# Substitutions in a minibinder against the C-terminal OB-fold domain of ChsH2

The target is the ChsH2 C-terminal OB-fold domain-containing protein from Betaproteobacteria. The binder is a 70-residue minibinder. Every structure and every binding outcome below is computed; none is measured.

Target sequence: MYVAPYPLWSPEPDAGLLASRAADTGELIFPAFPDASPLAARHAPVALPSIGEVYSFTVIHPTAKSGLAPYALGYVDLPGPVRIFGRLQGKARPAIGERYRAVPDEQFGYVFEAVEGASA

Starting binder sequence: DEDNEIKFEITVPSKDNKEDAELLLYPALRFLFKDGDFSKSVYLELSDIEDLLDRMSKDGKTYYFTIKIN

Predicted structure:
């Protein structure tokens, strides 16, 4: 998937992940369609609220030879509703129902940071 | 050879919900292969993913499985 010329994030002051809302159904689709897409004509861009709740997650333990620490990936339900897959950070282990905030990330475009107890 | 294993602990909201585990596992595996924890491409079909989940240990709402790499 190539998305480099299309932002994942709305511009300030109302920064948030961008979705497309279907004009006929109201359904939200993430990520938002680029303006050049034929689908964009029947959708409107919507900036999503940044705090959502973990729906499901996995903790991945890389190979011992890699030297890499365990990390978490999961689905977060943002208001809309919309369910977004991404990296979960800020806690050693997430839990279903915990609140996470979408934040920009240079490597992944976005990650989800734990809202409470995020700093260690 | 345990040094060549990648382990997944998958937690879903409903007990015995294999579909939720599968829906999470597919993008997780793609993230893993895309980000280069494997130096070689491992192509997984959807049918292969179902096979992998049949090897998972269940712990209430948590599925466990292990991938070995060479």
């Amino acid at each position: 998937m190539y998305v480099a010329p299309y932002p994942l994030w709305s511009p300030e002051p109302d920064a948030g992940l961008l979705a497309s809302r279907a004009a006929d159904t109201g359904e939200l689709i993430f990520p938002a369609f680029p303006d050049a897409s034929p689908l964009a004509a029947r959708h409107a861009p919507v900036a999503l609220p940044s705090i959502g709740e973990v729906y499901s997650f996995t903790v991945i333990h890389p190979t011992a030879k890699s030297g890499l620490a365990p990390y978490a990936l999961g689905y977060v339900d943002l208001p809309g509703p919309v369910r977004i897959f991404g990296r979960l950070q800020g806690k050693a282990r997430p839990a279903i129902g915990e609140r996470y905030r979408a934040v920009p990330d240079e490597q992944f475009g976005y990650v989800f940071e734990a809202v409470e107890g995020a700093s260690a | 050879d345990e040094d060549n294993e990648i382990k997944f602990e998958i937690t879903v909201p409903s007990k015995d919900n294999k579909e939720d585990a599968e829906l999470l596992l597919y993008p997780a595996l793609r993230f893993l292969f895309k980000d280069g924890d494997f130096s070689k491409s491992v192509y997984l079909e959807l049918s292969d993913i179902e096979d992998l989940l049949d090897r998972m240990s269940k712990d209430g709402k948590t599925y466990y499985f292990t991938i070995k790499i060479n």

## The site

The binder's first strand runs along target residues F57 to H61, and its backbone pairs with F57, V59 and H61. Binder E9 also forms a salt bridge with target R93. Beside this strand, the binder's first helix covers a largely greasy target surface. Binder L24 reaches S56, F57, T58, G74, Y75 and F85, while F31 meets Y71, L73 and F108. Binder D20 hydrogen-bonds to target Y55. At the edge of the site, binder D3 and I69 lie near target K65 and T63.

Each variant below is compared with the parent sequence, the best design at that point.

## I69→K

Binder I69 sits in a loop near the C-terminus, against target T63. The substitution exchanges a greasy side chain for a long, charged one.

The I69→K variant is predicted to leave this binder about as able to bind the target, and the parent sequence stays as it is. K69 still touches T63, and binder N4 now reaches K65. The lysine chain is probably long enough to keep the contact at this edge.

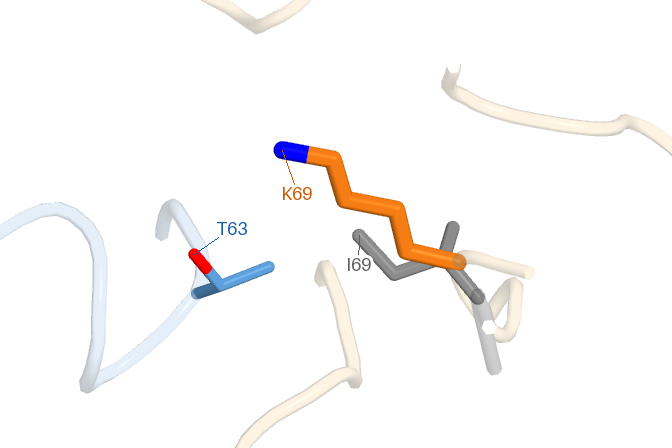
I69→K beside target T63, with the old side chain in gray, the new one in orange and the target in blue. Each close-up shows one of several predicted models, with close polar atoms joined by dashes; only those that persist from model to model count as bonds in the text.

## P13→V

Binder P13 lies in the loop after the first strand, against target Y55 and I96. Valine is also nonpolar, but lacks proline's ring.

Carrying P13→V, the binder is predicted to bind the target less readily, and the substitution is dropped. V13 touches the same two residues, so the contacts do not explain the loss. Proline's stiffer backbone may help to hold this loop.

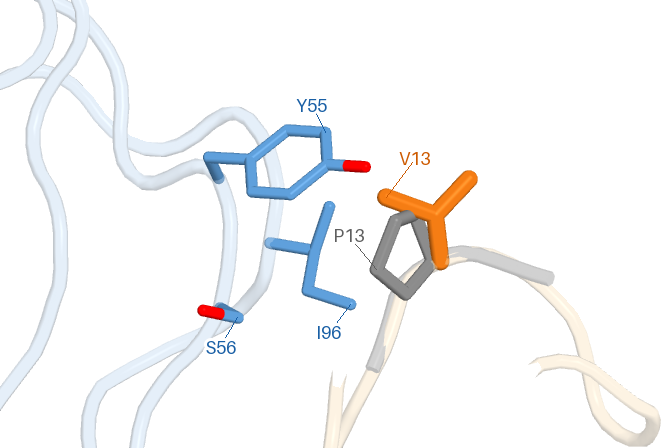
P13→V near target Y55, S56 and I96.

## K7→M/F31→M

Binder K7, in the first strand, pairs with target H61 through its backbone and rests its side chain there too. Binder F31, on the helix, touches Y71, L73 and F108. Both become methionine.

The paired change seems to hurt predicted binding, and the parent sequence is kept. M7 retains both contacts with H61, whereas M31 meets L73 and F85 but no longer Y71 or F108. Losing an aromatic ring from an aromatic-rich patch may matter, though the pair does not separate the two effects.

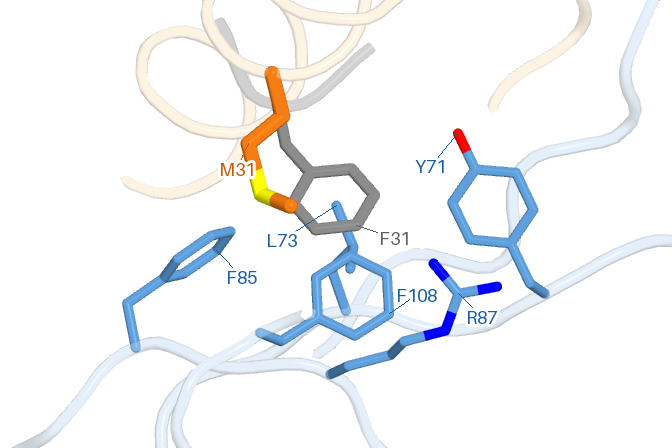
F31→M, from the K7→M/F31→M variant, near target Y71, L73, F85, R87 and F108.

## I6→R/F8→V

Both residues are in the binder's first strand. I6 lies against target T63 and F8 against I60. One substitution adds a positive charge; the other replaces an aromatic ring with a small branched chain.

The I6→R/F8→V variant is thought to leave this binder less able to bind the target, so neither substitution is carried forward. R6 moves to I60 and P62, while V8 stays on I60. Placing a charge beside these nonpolar residues may be costly, but the share owed to each substitution is unknown.

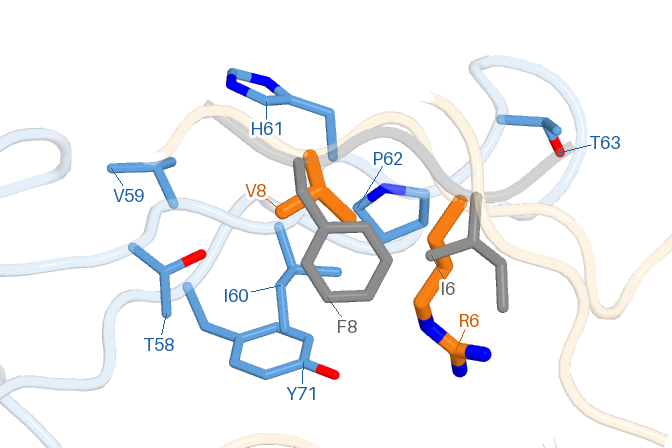
I6→R/F8→V near target T58, V59, I60, H61, P62, T63 and Y71.

## E5→H/K7→L

Binder E5 makes only slight contact with target H61, P62 and T63. K7 again pairs with H61 by its backbone and covers it with its side chain. Here the strand loses both charged side chains, gaining histidine and leucine.

With E5→H/K7→L in place, the binder is predicted to bind the target about as before, and the parent sequence does not change. H5 remains at the margin, and L7 keeps both of K7's contacts. The lysine's charge therefore seems dispensable, at least alongside H5.

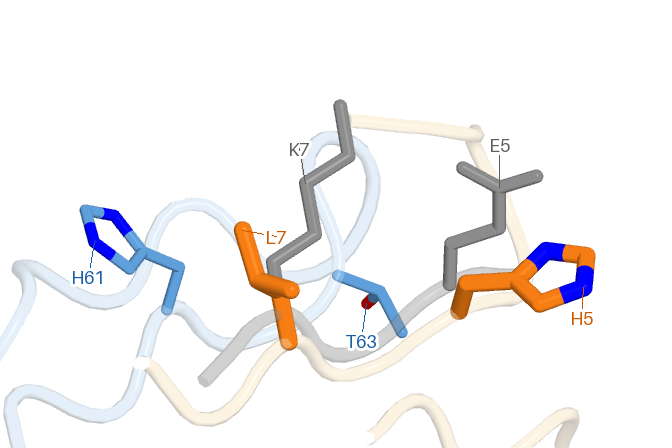
E5→H/K7→L near target H61 and T63.

## F8→I

Binder F8 sits mid-strand against target I60. This substitution swaps its flat ring for a branched aliphatic chain and leaves I6 alone.

The F8→I change seems to help in the prediction, and I8 becomes part of the parent sequence. I8 still rests on I60, while T11 loses its contact with I96. The likely reason is a better match in shape between two aliphatic side chains.

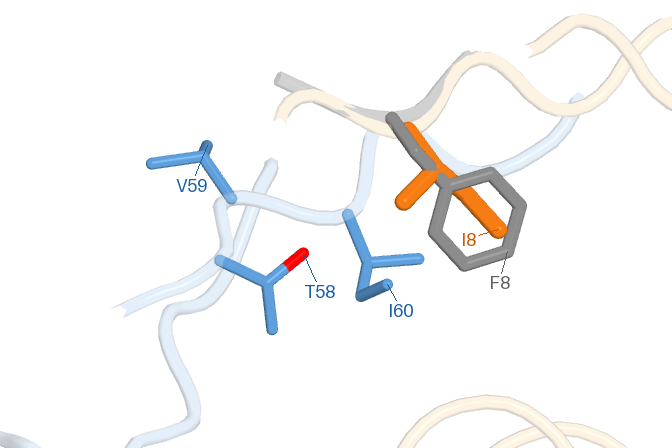
F8→I near target T58, V59 and I60.

## V12→I

Binder V12, at the end of the first strand, only grazes target S56 and I96. Isoleucine is slightly larger and equally greasy.

The V12→I variant is expected to leave this binder less able to bind the target, and V12 is retained. I12 still only grazes the same residues. I6 gains T63 and T11 gains I96, but L24 loses G74. These mixed shifts do not clearly account for the result; the added bulk may be hard to fit.

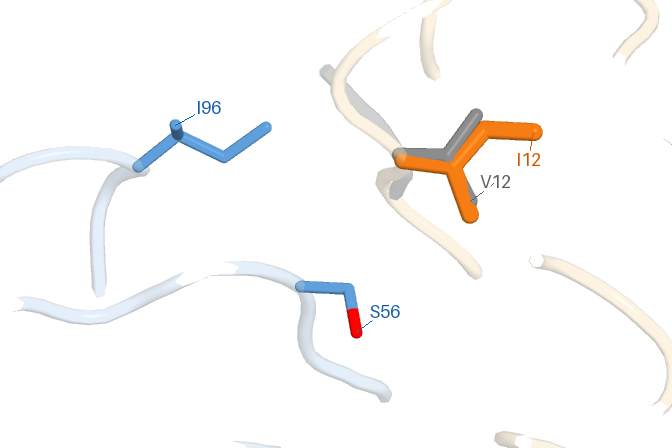
V12→I near target S56 and I96.

## P27→Y

Binder P27 is on the first helix, against target F85. Tyrosine brings a large aromatic ring and a hydroxyl group.

Carrying P27→Y, the binder is predicted to bind the target less readily, and P27 stays. Y27 touches both Y75 and F85, yet contacts are lost around it: I8 leaves I60, L24 leaves G74, and L23 loses its backbone hydrogen bond to Y75. The larger side chain may disturb its neighbors.

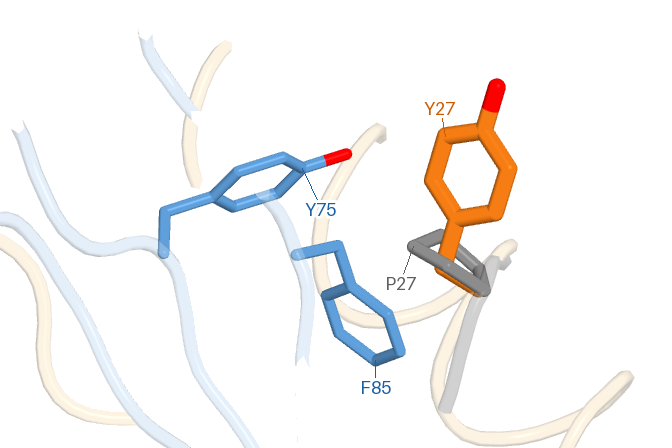
P27→Y near target Y75 and F85.

## P27→A

The same proline, resting on target F85, is now replaced by a small residue that is well suited to helices.

The P27→A change seems to hurt as well, by prediction, and the parent sequence is unchanged. A27 touches Y75 and F85, but L23 again loses its backbone hydrogen bond to Y75 and L24 its contact with G74. Since a large and a small replacement share these losses, proline itself may favor the local arrangement.

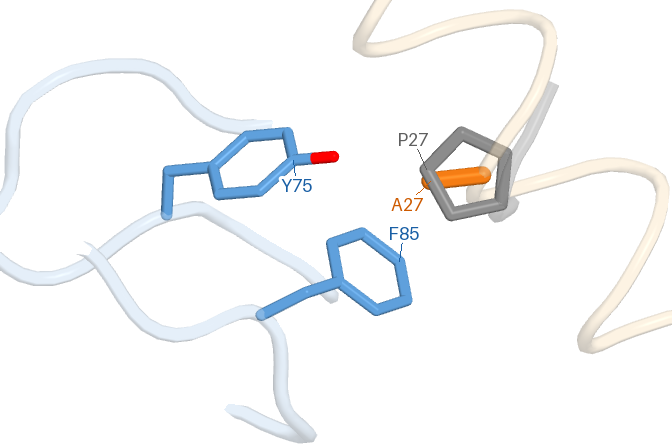
P27→A near target Y75 and F85.

## T11→E

Binder T11 pairs with target F57 through its backbone and lies against the same residue. The substitution puts a longer, negatively charged side chain there, within possible reach of target R93.

The T11→E variant is predicted to leave this binder far less able to bind the target, and T11 is kept. E11 retains the pairing with F57, touches I96 and forms a salt bridge with R93. The new bridge evidently does not compensate in the model, perhaps because the charge sits beside nonpolar F57 and I96.

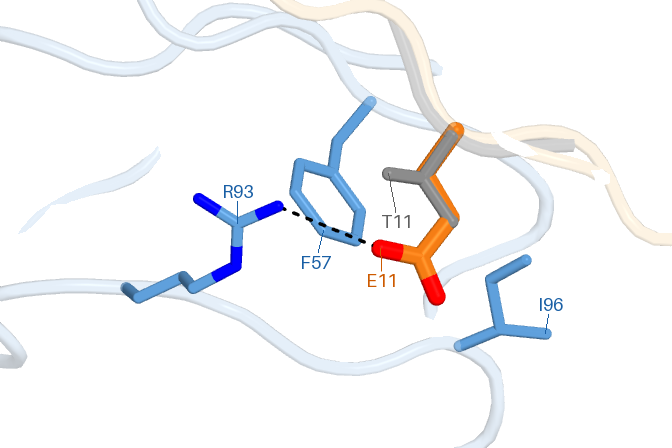
T11→E near target F57, R93 and I96.

## K7→P

Binder K7 is changed alone this time. It pairs with target H61 through its backbone, and its side chain lies over the same residue. Proline removes the charge and restricts the backbone.

With K7→P, the binder is predicted to bind the target much less readily, so K7 remains. The modelled contacts with H61 persist, and D3 even gains a salt bridge with K65. The contacts therefore do not show the problem, but proline generally suits the middle of a strand poorly.

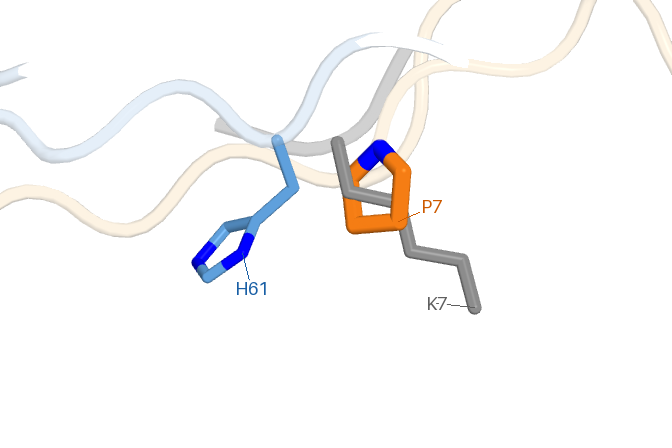
K7→P near target H61.

## E5→L/S57→V

Binder E5 makes slight contact with target H61, P62 and T63. S57 is in a loop away from the target. Both polar residues become greasy.

The E5→L/S57→V change seems to hurt predicted binding, and neither substitution is kept. L5 still makes only marginal contact, now extending to A64, and V57 touches nothing on the target. The contacts offer no clear reason, and the two effects cannot be separated.

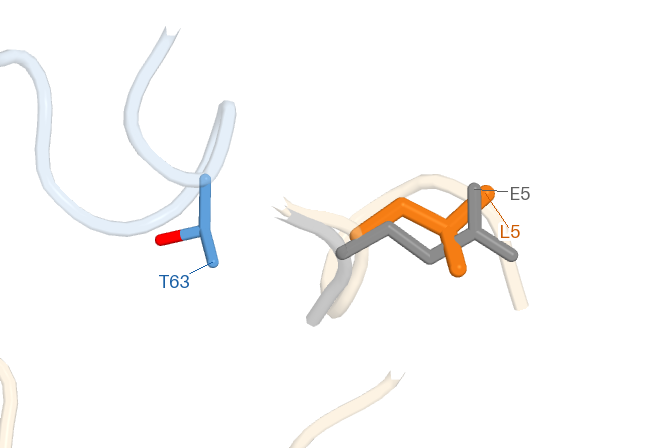
E5→L, from the E5→L/S57→V variant, near target T63.

## A28→S/D48→S

Binder A28, on the first helix, comes close to target T58, L73 and F85 without settling firmly on any of them. D48 lies in a loop with no steady target contact. Both become serine.

The A28→S/D48→S variant is thought to leave this binder better able to bind the target, and both substitutions join I8 in the parent sequence. S28 now hydrogen-bonds to T58 and rests against it, although E9 loses its backbone hydrogen bond to T58. S48 still touches nothing. The new polar contact is a plausible reason, but D48→S may also contribute.

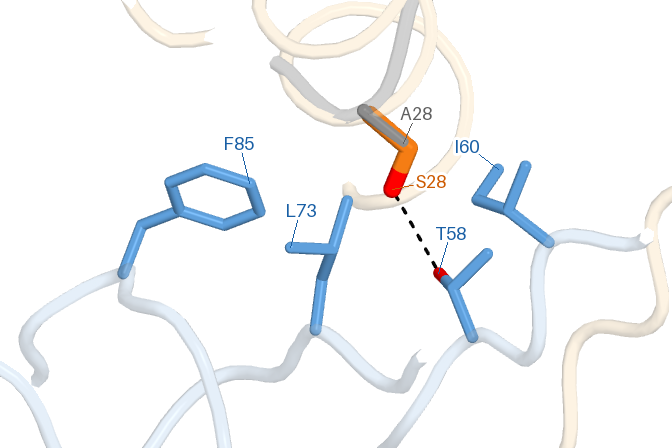
A28→S, from the A28→S/D48→S variant, near target T58, I60, L73 and F85.

## L24→T/P27→A

Binder L24 reaches target S56, F57, T58, G74, Y75 and F85, and P27 rests on F85. Threonine is shorter and more polar than leucine; alanine is smaller than proline.

Carrying L24→T/P27→A, the binder is predicted to bind the target less readily, and the parent sequence stands. T24 gains a hydrogen bond to S56 but keeps only S56 and F57 among its contacts. A27 touches Y75 and F85, and L23 loses its backbone hydrogen bond to Y75. Lost greasy contact is a likely factor, though P27→A also lowers predicted binding by itself.

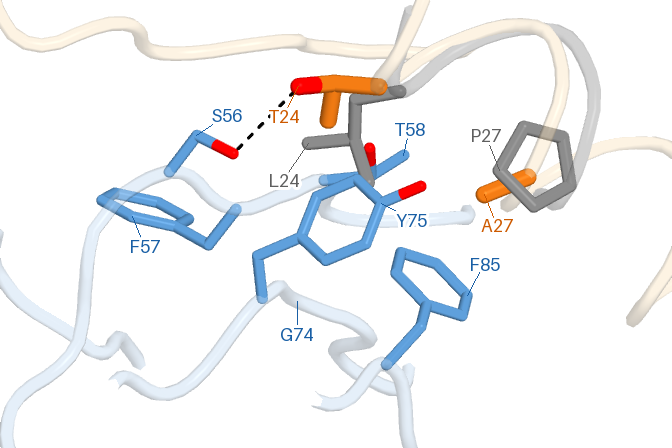
L24→T/P27→A near target S56, F57, T58, G74, Y75 and F85.

## G36→S

Binder G36 is in the loop after the first helix and has no steady contact with the target. Serine adds a small polar side chain.

The G36→S change seems to hurt badly in the prediction, and G36 is retained. S36 does not touch the target either, but I10 loses T58 and F31 loses F85. The loop may need glycine's flexibility, though the contacts cannot confirm this.

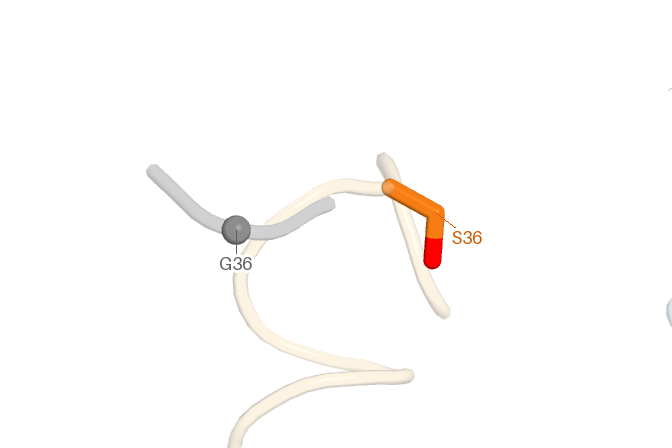
G36→S, with the old binder laid onto the new pose and no target residue close enough to be drawn.

## E5→L/L24→T

Binder E5 lies at the margin near target H61, P62 and T63, while L24 covers the broad patch from S56 to F85. One substitution adds greasy character and the other removes it.

The E5→L/L24→T variant is predicted to leave this binder less able to bind the target, and the parent sequence is kept. L5 stays marginal. T24 hydrogen-bonds to S56 but loses T58, G74, Y75 and F85, while E9 loses V59 and F31 loses F85. The shorter, more polar T24 probably covers the greasy patch less well, although E5→L may contribute.

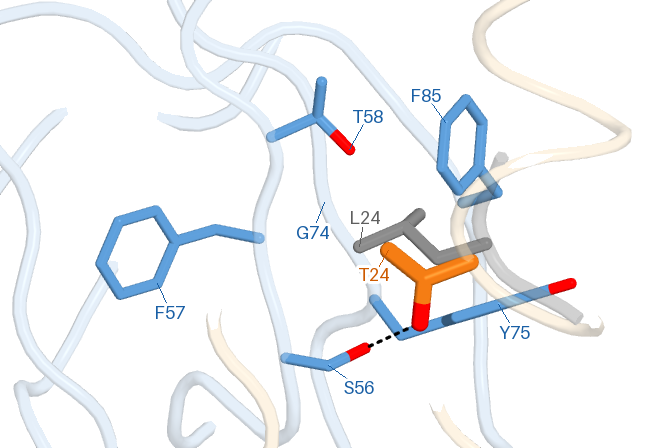
L24→T, from the E5→L/L24→T variant, near target S56, F57, T58, G74, Y75 and F85.

## The final design

The best design carries F8→I, A28→S and D48→S. It is predicted to bind better than the starting sequence, and the model is confident of its interface.

Final binder sequence: DEDNEIKIEITVPSKDNKEDAELLLYPSLRFLFKDGDFSKSVYLELSSIEDLLDRMSKDGKTYYFTIKIN

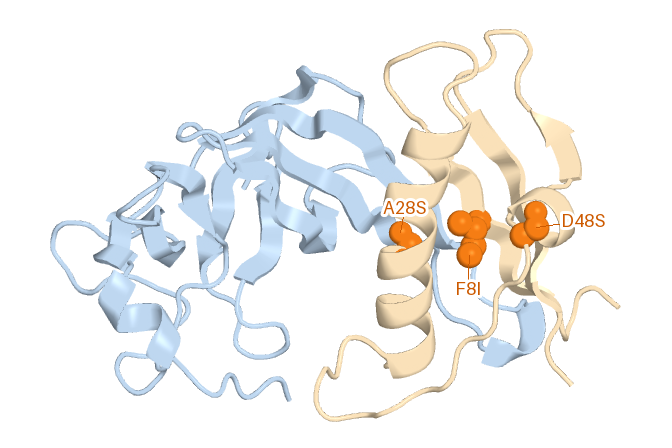
The whole final complex, with the target in pale blue, the binder in pale orange and the side chains that differ from the start as orange spheres.

## What this target wants from a binder

The predictions favor a binder strand paired with target F57, V59 and H61, beside a helix that covers the greasy surface around Y75 and F85.

On the strand, position 8 favors isoleucine over phenylalanine against I60; valine there is tried only beside I6→R. Position 7 tolerates leucine alongside E5→H, but proline is best avoided. Position 11 favors a small, uncharged threonine over glutamate, even with R93 nearby. E9 already pairs with R93 and, like D20 at Y55, is never varied, so its importance remains an inference.

On the helix, the predictions favor a broad, greasy leucine at 24, though threonine is tested only in company. Proline at 27 is preferred to both tyrosine and alanine. An aromatic residue at 31 looks useful but is not isolated. Serine at 28 offers T58 a polar partner, with its benefit still tied to D48→S.

In the loops, P13 and G36 are best left alone, as is V12 at the strand's end. Position 69 accepts either a greasy or a charged side chain. Position 5 is unresolved, since leucine appears only in weaker pairs. More broadly, an added contact is no guarantee of better predicted binding: T11→E and P27→Y both gain contacts and still fall behind.